# Designing an antibody Fv against the Lactobacillus aggregation promoting factor surface protein

Target sequence: MYLPQNEDLSLLFTALYTAHSGISNSQYRKYYGRLSASERAAKLWIAKRESGYNYHARNGKYYGRFQLDSSYLHGNYSVANQERTADRYVKGRYGSWAAAKRFWLAHNLY

Starting Fv, numbered sequentially along each chain: VH: EVQLVESGGGLVQPKGSLKLSCAASGFTFSDYDMNWVRQAPGKGLEWVARIFDKSLSYVTYYADSVKDRFTISRDDSQSMLYLQMNNLKTEDTAMYYCVRDWFAYWGQGTSVTVSS VL: DIQMTQSPASLSASVGETVTITCRASGNIDYGLAWFQQKQGKSPQLLVYNADSLKDGVPSRFSGSGSGTQYSLKINSLQPEDFGSYYCQHDGSRRTTFGGGTKLEIK

Structure prediction before any mutation:
Amino acid sequence: MYLPQNEDLSLLFTALYTAHSGISNSQYRKYYGRLSASERAAKLWIAKRESGYNYHARNGKYYGRFQLDSSYLHGNYSVANQERTADRYVKGRYGSWAAAKRFWLAHNLY
Amino acid sequence: EVQLVESGGGLVQPKGSLKLSCAASGFTFSDYDMNWVRQAPGKGLEWVARIFDKSLSYVTYYADSVKDRFTISRDDSQSMLYLQMNNLKTEDTAMYYCVRDWFAYWGQGTSVTVSS
Amino acid sequence: DIQMTQSPASLSASVGETVTITCRASGNIDYGLAWFQQKQGKSPQLLVYNADSLKDGVPSRFSGSGSGTQYSLKINSLQPEDFGSYYCQHDGSRRTTFGGGTKLEIK
Repeated sequence: MYLPQNEDLSLLFTALYTAHSGISNSQYRKYYGRLSASERAAKLWIAKRESGYNYHARNGKYYGRFQLDSSYLHGNYSVANQERTADRYVKGRYGSWAAAKRFWLAHNLY
Repeated sequence: EVQLVESGGGLVQPKGSLKLSCAASGFTFSDYDMNWVRQAPGKGLEWVARIFDKSLSYVTYYADSVKDRFTISRDDSQSMLYLQMNNLKTEDTAMYYCVRDWFAYWGQGTSVTVSS
Repeated sequence: DIQMTQSPASLSASVGETVTITCRASGNIDYGLAWFQQKQGKSPQLLVYNADSLKDGVPSRFSGSGSGTQYSLKINSLQPEDFGSYYCQHDGSRRTTFGGGTKLEIK
């Protein structure tokens, strides 16, 4: 059963997606397990707010788990590319996932 | 399609000033951080300056070689990026490129020659 | 600031050969490295992002690899259009650093 994928409904359907949905155990260890507890919590918080953890969420030019500008993904929508691109975007603009979450709380976007 | 078109280059004497412009089209300019990168004749690429978008309050950063002489600025309503260059030196002679944030989109460049 | 040491500075090779260009960072940059190609008289073009991901439209004979402080660009089976200059880049939050470049010339 397919559920609607848009920003108005994403919070209503986040219970159908978990942080482990659509990602292998080894990829989860690579992109989340190596983070400190506070960084991992902030990263997951943003992923939930942006898409409900959905690697296939679409909203105009924004795509995937972190709702990144699709031009940053260069046509590669794989889990690995989404995760590495998000890590780089956050480090480049905010310095850390914790800082990105603080920015989100102050501005309602990241 | 994303386009970045630089202008304003030319010949200028040492200690002179010049203002470069970059006209952007094909994307929502105000959503993106912007950069200037230069390349001296026969040399490598050198990043010059960055300006963040409005969401980070237009914060700017400069390479040490140009700090306090160059000023990057933007006009989001006109989709324009600028580089004001003051107190120019011969080592500022280069092709100057306008570059969008993640460096996938580059203009064609505008040439600046600083010579007596 | 992170310094990028790129080698070799120049390289001669024939069509059909395989070449490797290396880039060393002065500190750990994780996979935060890109590779650019610049043909004479043209603007640089992004080839590889995040150390090992090919930009859309880049031929599969290009590959990036590495982690930590050591990174490489490999070009298998060189074609005439591959000759030109190559640059690595680390884009930090405040500043961007390019390697010194590698001029790849036809032998």

All structures and binding changes described here are computed predictions, not measurements.

## Step 1: Heavy-chain 102

Q: What does heavy-chain Trp102Met, in CDR-H3, do to the starting design?

A: It is expected to enhance affinity greatly. The tryptophan lay against target Tyr72, Thr85, Arg88 and Tyr89, and methionine keeps all but Thr85. A slim, flexible side chain may fit among these residues more comfortably than a rigid indole. This variant becomes the baseline, the best design so far, on which further mutations are made.

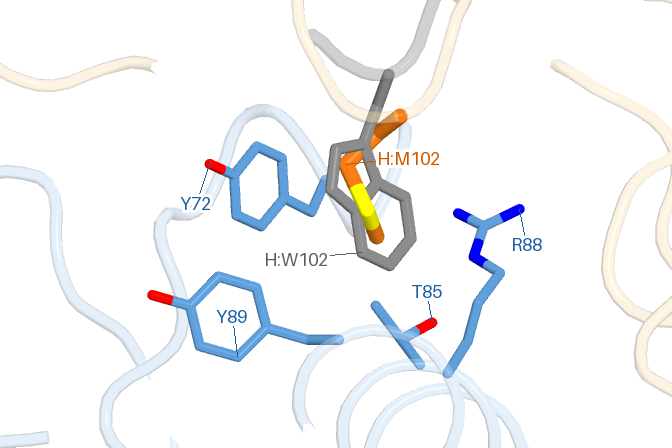
Heavy-chain Trp102Met with target Tyr72, Thr85, Arg88 and Tyr89, showing the old side chain in gray, the new one in orange and target residues in blue. The close-ups each come from a single predicted structure, whose polar contacts are dashed; some don't hold up in repeat predictions, and the text doesn't count them.

## Step 2: Light-chain 91

Q: How does light-chain Asp91Glu, in CDR-L3, compare with the baseline?

A: Predicted affinity is essentially unchanged. Aspartate had no consistent target contact, while the longer glutamate reaches target Arg88. Light-chain Asn50 also gains hydrogen bonds to target Asn81 and Arg88, yet the additions bring no clear benefit. The baseline stays.

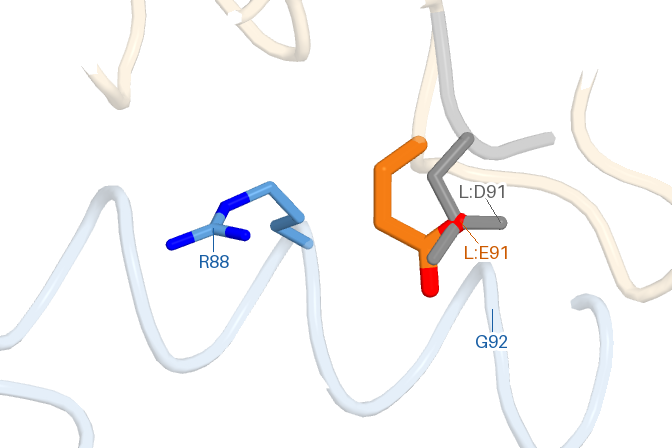
Light-chain Asp91Glu with target Arg88 and Gly92.

## Step 3: Light-chain 49 and 92

Q: What follows from light-chain Tyr49His + Gly92Thr, in the framework and CDR-L3?

A: The pair is expected to reduce affinity and is dropped. Histidine keeps the tyrosine's hydrogen bonds to target Asn81 and the Leu73 backbone, but its packing shifts from Asn81 to Leu73. Threonine finds no lasting contact. Heavy-chain Leu56, Asp101 and Met102 each lose some packing, suggesting a wider disturbance that cannot be assigned to either mutation.

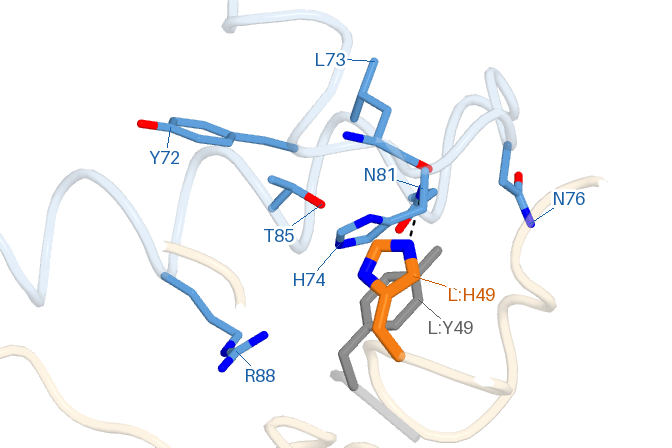
Light-chain Tyr49His with nearby target residues, including Leu73, His74 and Asn81.

## Step 4: Heavy-chain 53

Q: How does heavy-chain Asp53Gly, in CDR-H2, fare?

A: It is expected to reduce affinity. Aspartate formed a salt bridge with target Arg93, which glycine cannot replace. Losing that charge pair is the likely cause, though glycine may also loosen the loop. Asp53 is retained.

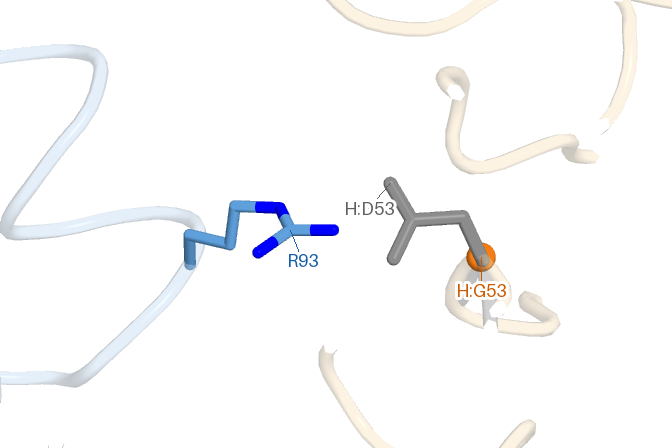
Heavy-chain Asp53Gly with target Arg93.

## Step 5: Heavy-chain 32 and 102

Q: What happens with heavy-chain Tyr32His + Met102Trp, in CDR-H1 and CDR-H3?

A: A large reduction in affinity is expected, so the baseline holds. Tyr32 hydrogen-bonded to target Lys61 and Asp69, whereas the shorter histidine engages only target Tyr72. Tryptophan regains target Thr85 but undoes the favorable mutation of step 1. That reversal might explain the drop, leaving histidine's share unknown.

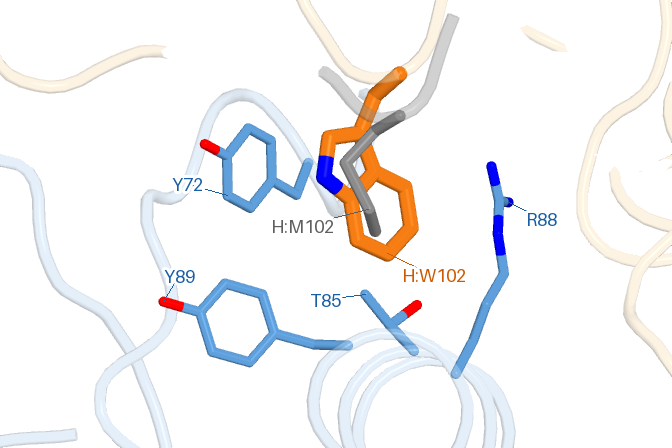
Heavy-chain Met102Trp with target Tyr72, Thr85, Arg88 and Tyr89.

## Step 6: Light-chain 31

Q: What is the effect of light-chain Tyr31Trp, in CDR-L1?

A: Affinity is expected to stay about level. Both rings rest against target Tyr31 and Arg84 and hydrogen-bond to target Asp87. Tryptophan trades packing on Asp87 for packing on target Lys30, apparently an even exchange. It is not adopted at this step.

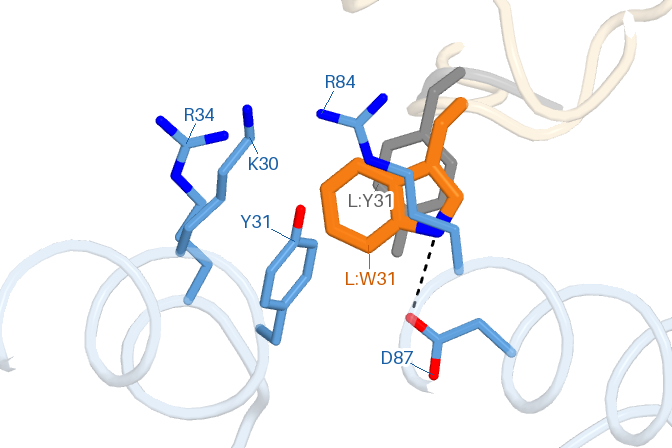
Light-chain Tyr31Trp with target Lys30, Tyr31, Arg34, Arg84 and Asp87.

## Step 7: Light-chain 52 and 94

Q: Where does light-chain Asp52Gln + Arg94His, in CDR-L2 and CDR-L3, leave the design?

A: The combination is expected to reduce affinity sharply and is discarded. No reliable binding arrangement emerges, so the new contacts are unknown. Neutral glutamine cannot reproduce the salt bridge from Asp52 to target Arg84, a plausible cost, but the loss of light-chain Arg94 may also matter.

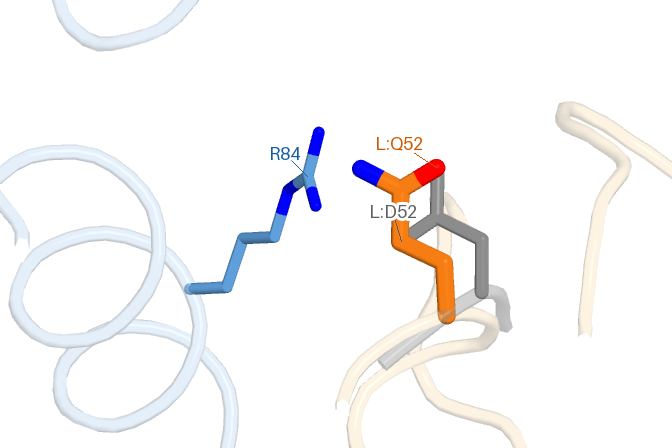
Light-chain Asp52Gln with target Arg84.

## Step 8: Light-chain 31 and 93

Q: What about light-chain Tyr31His + Ser93Arg, in CDR-L1 and CDR-L3?

A: These are expected to reduce affinity greatly, and the model cannot place the antibody with confidence. Histidine shrinks the ring that met target Tyr31, Arg84 and Asp87. Arginine puts a positive charge where serine grazed target Lys91, Gly92 and Gly95. Lost packing or repulsion could be responsible, and neither mutation is kept.

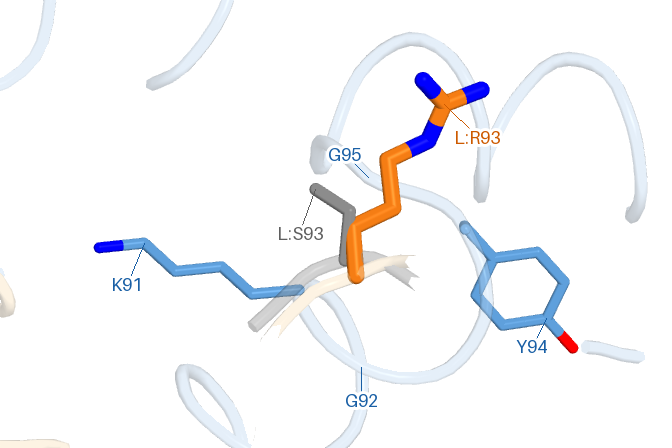
Light-chain Ser93Arg with target Lys91, Gly92, Tyr94 and Gly95.

## Step 9: Light-chain 31 and 49

Q: How does the design respond to light-chain Tyr31Gln + Tyr49Glu?

A: Expected affinity falls steeply, leaving the baseline in place. The mutations remove the ring beside target Arg84 and Asp87 and the ring beside target His74 and Asn81. Flexible polar side chains may be poor substitutes for those flat surfaces, but the complex is too uncertain to show this.

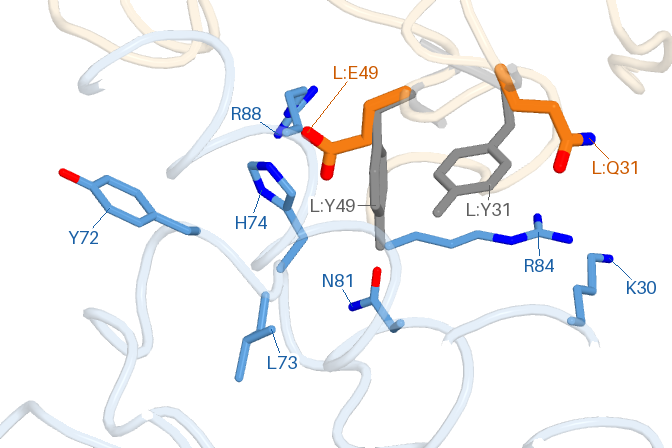
Light-chain Tyr31Gln + Tyr49Glu laid onto the baseline's pose, with target residues including Lys30, His74, Asn81 and Arg84.

## Step 10: Light-chain 31 and 93

Q: What does light-chain Tyr31Phe + Ser93Pro do?

A: It is expected to reduce affinity substantially and is set aside. Phenylalanine packs against target Lys30 and Arg84 but, lacking a hydroxyl, loses the hydrogen bond to target Asp87. Proline settles against target Gly92 and may constrain CDR-L3. Either change could account for the decline.

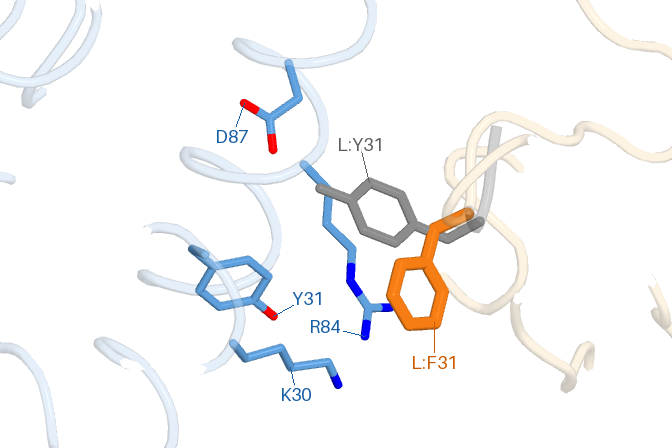
Light-chain Tyr31Phe with target Lys30, Tyr31, Arg84 and Asp87.

## Step 11: Heavy-chain 101 and light-chain 91

Q: What comes of heavy-chain Asp101Tyr + light-chain Asp91Glu, one in each CDR3?

A: Together they are expected to enhance affinity, and both enter the baseline. Tyr101 gives up the aspartate's hydrogen bond to target Tyr72 but packs against both Tyr72 and target Tyr89. Glu91 again reaches target Arg88. Since Asp91Glu alone made little difference in step 2, the gain probably comes from the new aromatic packing, alone or in concert with the glutamate.

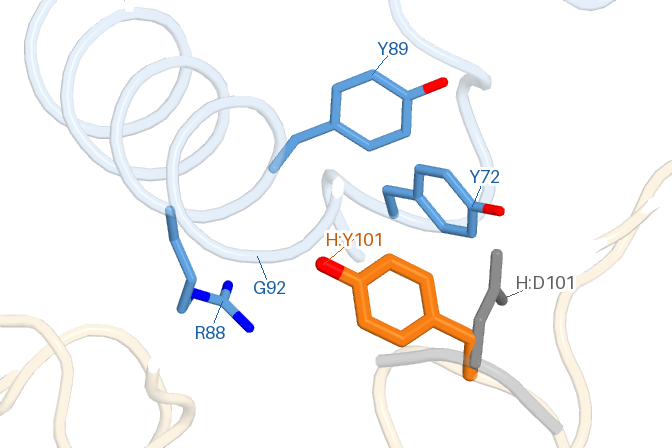
Heavy-chain Asp101Tyr with target Tyr72, Arg88, Tyr89 and Gly92.

## Step 12: Light-chain 50 and 93

Q: How does light-chain Asn50Asp + Ser93Tyr, in CDR-L2 and CDR-L3, compare?

A: No appreciable change in affinity is expected. Asparagine hydrogen-bonded to target Asn81, Arg84, Thr85 and Arg88. Aspartate exchanges that network for a salt bridge to Arg88, while still leaning on Arg84. Tyr93 adds packing against target Tyr94 and Gly95. Gains and losses may cancel, and the baseline stands.

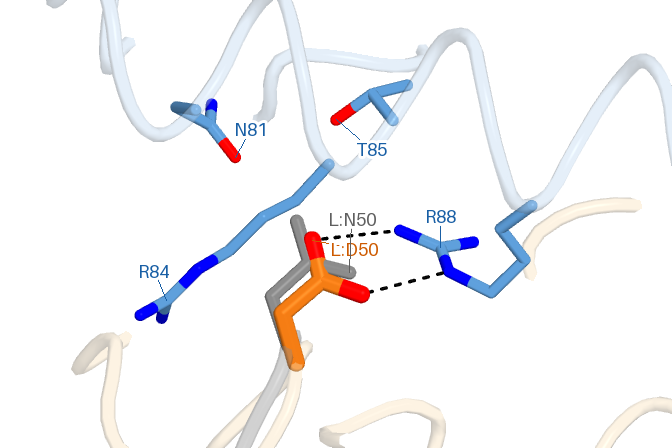
Light-chain Asn50Asp with target Asn81, Arg84, Thr85 and Arg88.

## Step 13: Light-chain 91

Q: What is the outcome of light-chain Glu91Leu?

A: Leucine is expected to reduce affinity, so glutamate stays. Both touch target Arg88, but leucine offers no complementary charge, and heavy-chain Tyr101 loses its packing on target Tyr72. With aspartate and glutamate performing alike earlier, this position seems to prefer an acid.

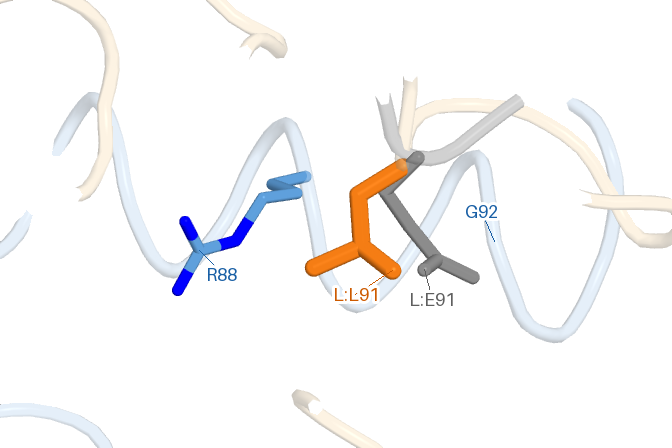
Light-chain Glu91Leu with target Arg88 and Gly92.

## Step 14: Light-chain 93

Q: What results from light-chain Ser93Asp?

A: Predicted affinity holds roughly steady, and serine is retained. Like serine, aspartate only brushes target Lys91, Gly92 and Gly95. It forms no salt bridge with the lysine, which may be why the added charge earns nothing.

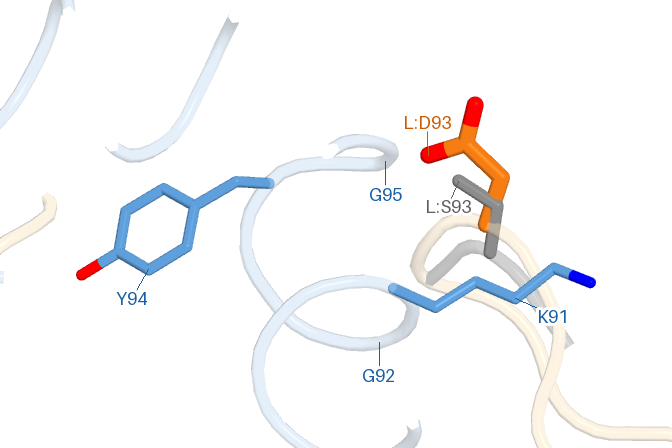
Light-chain Ser93Asp with target Lys91, Gly92, Tyr94 and Gly95.

## Step 15: Light-chain 31 and 92

Q: How does light-chain Tyr31Trp + Gly92Trp perform?

A: The pair is expected to enhance affinity and is carried into the baseline. Trp31 preserves the tyrosine's contacts, including the hydrogen bond to target Asp87, and extends to target Lys30 and Arg34. Where glycine made only glancing contact, Trp92 lies against target Asp87, Arg88 and Lys91. Indole rings suit the long stems and positive ends of arginine and lysine. Tyr31Trp alone was neutral on an earlier baseline, which points to Trp92 or the pairing without separating them.

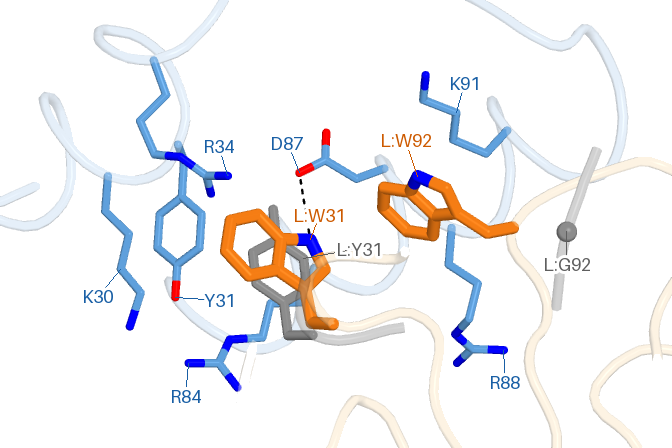
Light-chain Tyr31Trp + Gly92Trp with target Lys30, Tyr31, Arg34, Arg84, Asp87, Arg88 and Lys91.

## Step 16: Heavy-chain 101 and light-chain 31

Q: What happens with heavy-chain Tyr101Asp + light-chain Trp31Glu?

A: This is expected to reduce affinity markedly, and both rings are retained. Asp101 recovers its hydrogen bond to target Tyr72. Glu31 forms salt bridges with target Lys30 and Arg84 but loses the tryptophan's broad packing and its bond to target Asp87. The new polar contacts apparently cannot make up for the combined loss of aromatic surface.

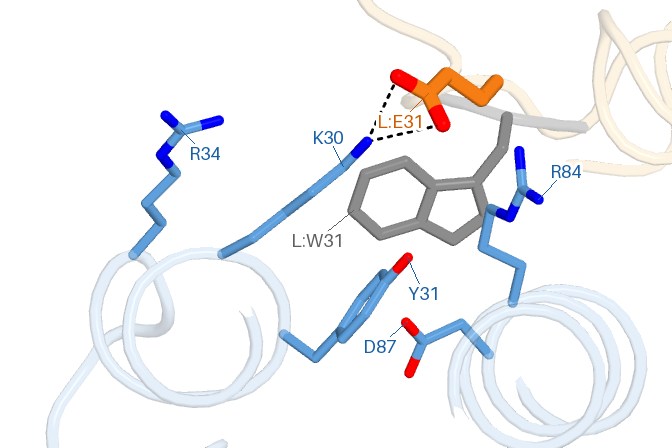
Light-chain Trp31Glu with target Lys30, Tyr31, Arg34, Arg84 and Asp87.

## Step 17: Heavy-chain 56 and light-chain 30

Q: What does heavy-chain Leu56Glu + light-chain Asp30Val, in CDR-H2 and CDR-L1, do?

A: A steep loss of affinity is expected, with no dependable model of the complex. Glutamate puts a charge where leucine nestled against target Arg93, Tyr94 and Phe103, a largely hydrophobic spot. Valine cannot keep the aspartate's salt bridge to target Arg34. Either could be costly, and the baseline is unchanged.

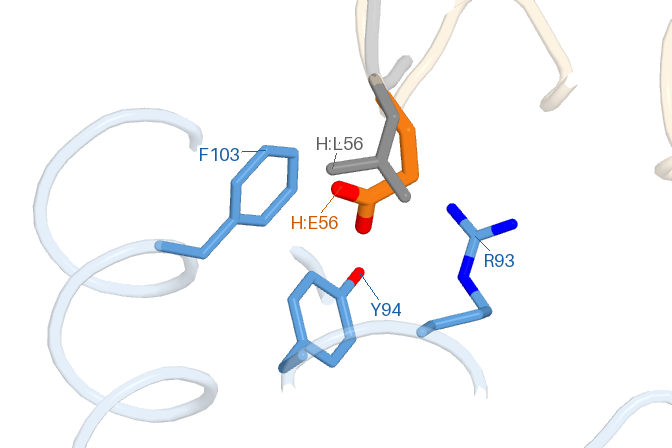
Heavy-chain Leu56Glu laid onto the baseline's pose, with target Arg93, Tyr94 and Phe103.

## Step 18: Heavy-chain 33 and light-chain 31

Q: How does heavy-chain Asp33Lys + light-chain Trp31Glu, one in each CDR1, fare?

A: The mutations are expected to reduce affinity greatly and are not kept. Lysine reverses a charge that paired with target Arg93, probably causing repulsion, while glutamate again removes the ring beside target Arg84 and Asp87. The antibody's placement is uncertain, and the separate effects are unknown.

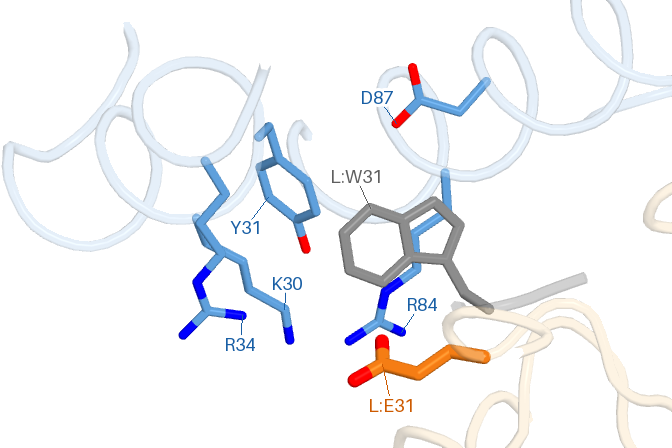
Light-chain Trp31Glu with target Lys30, Tyr31, Arg34, Arg84 and Asp87.

## The final design

The best design is the baseline from step 15, carrying heavy-chain Asp101Tyr + Trp102Met and light-chain Tyr31Trp + Asp91Glu + Gly92Trp. Its interface is modelled with confidence, and it is expected to have much higher affinity than the starting Fv.

Final sequence: VH: EVQLVESGGGLVQPKGSLKLSCAASGFTFSDYDMNWVRQAPGKGLEWVARIFDKSLSYVTYYADSVKDRFTISRDDSQSMLYLQMNNLKTEDTAMYYCVRYMFAYWGQGTSVTVSS VL: DIQMTQSPASLSASVGETVTITCRASGNIDWGLAWFQQKQGKSPQLLVYNADSLKDGVPSRFSGSGSGTQYSLKINSLQPEDFGSYYCQHEWSRRTTFGGGTKLEIK

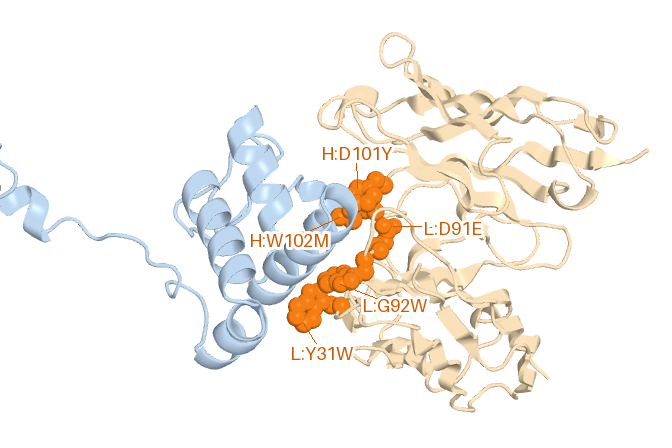
The final complex, with the target in pale blue, the antibody in pale orange and side chains that differ from the start as orange spheres.

## What this target wants from a binder

At target Tyr72, Arg88 and Tyr89, the predictions favor flexible methionine over tryptophan at heavy-chain 102, with tyrosine beside it at 101. Across the neighboring surface, from target Lys30 and Arg34 to Arg84, Asp87 and Lys91, they favor paired tryptophans at light-chain 31 and 92. Position 31 appears to suit a large ring that can donate a hydrogen bond to target Asp87.

The predictions also favor acids facing the target's arginines, most directly heavy-chain Asp53 at Arg93 and light-chain Glu91 near Arg88. Paired mutations give less direct support for heavy-chain Asp33 at target Arg93, light-chain Asp52 at target Arg84 and light-chain Asp30 at target Arg34. The same caution applies to keeping heavy-chain Leu56 against target Tyr94 and Phe103, heavy-chain Tyr32 at target Lys61 and Asp69, and light-chain Tyr49 at target His74.

The predicted outcomes argue against removing or reversing those acidic charges, and against trading well-packed rings for smaller polar side chains, even when new salt bridges result.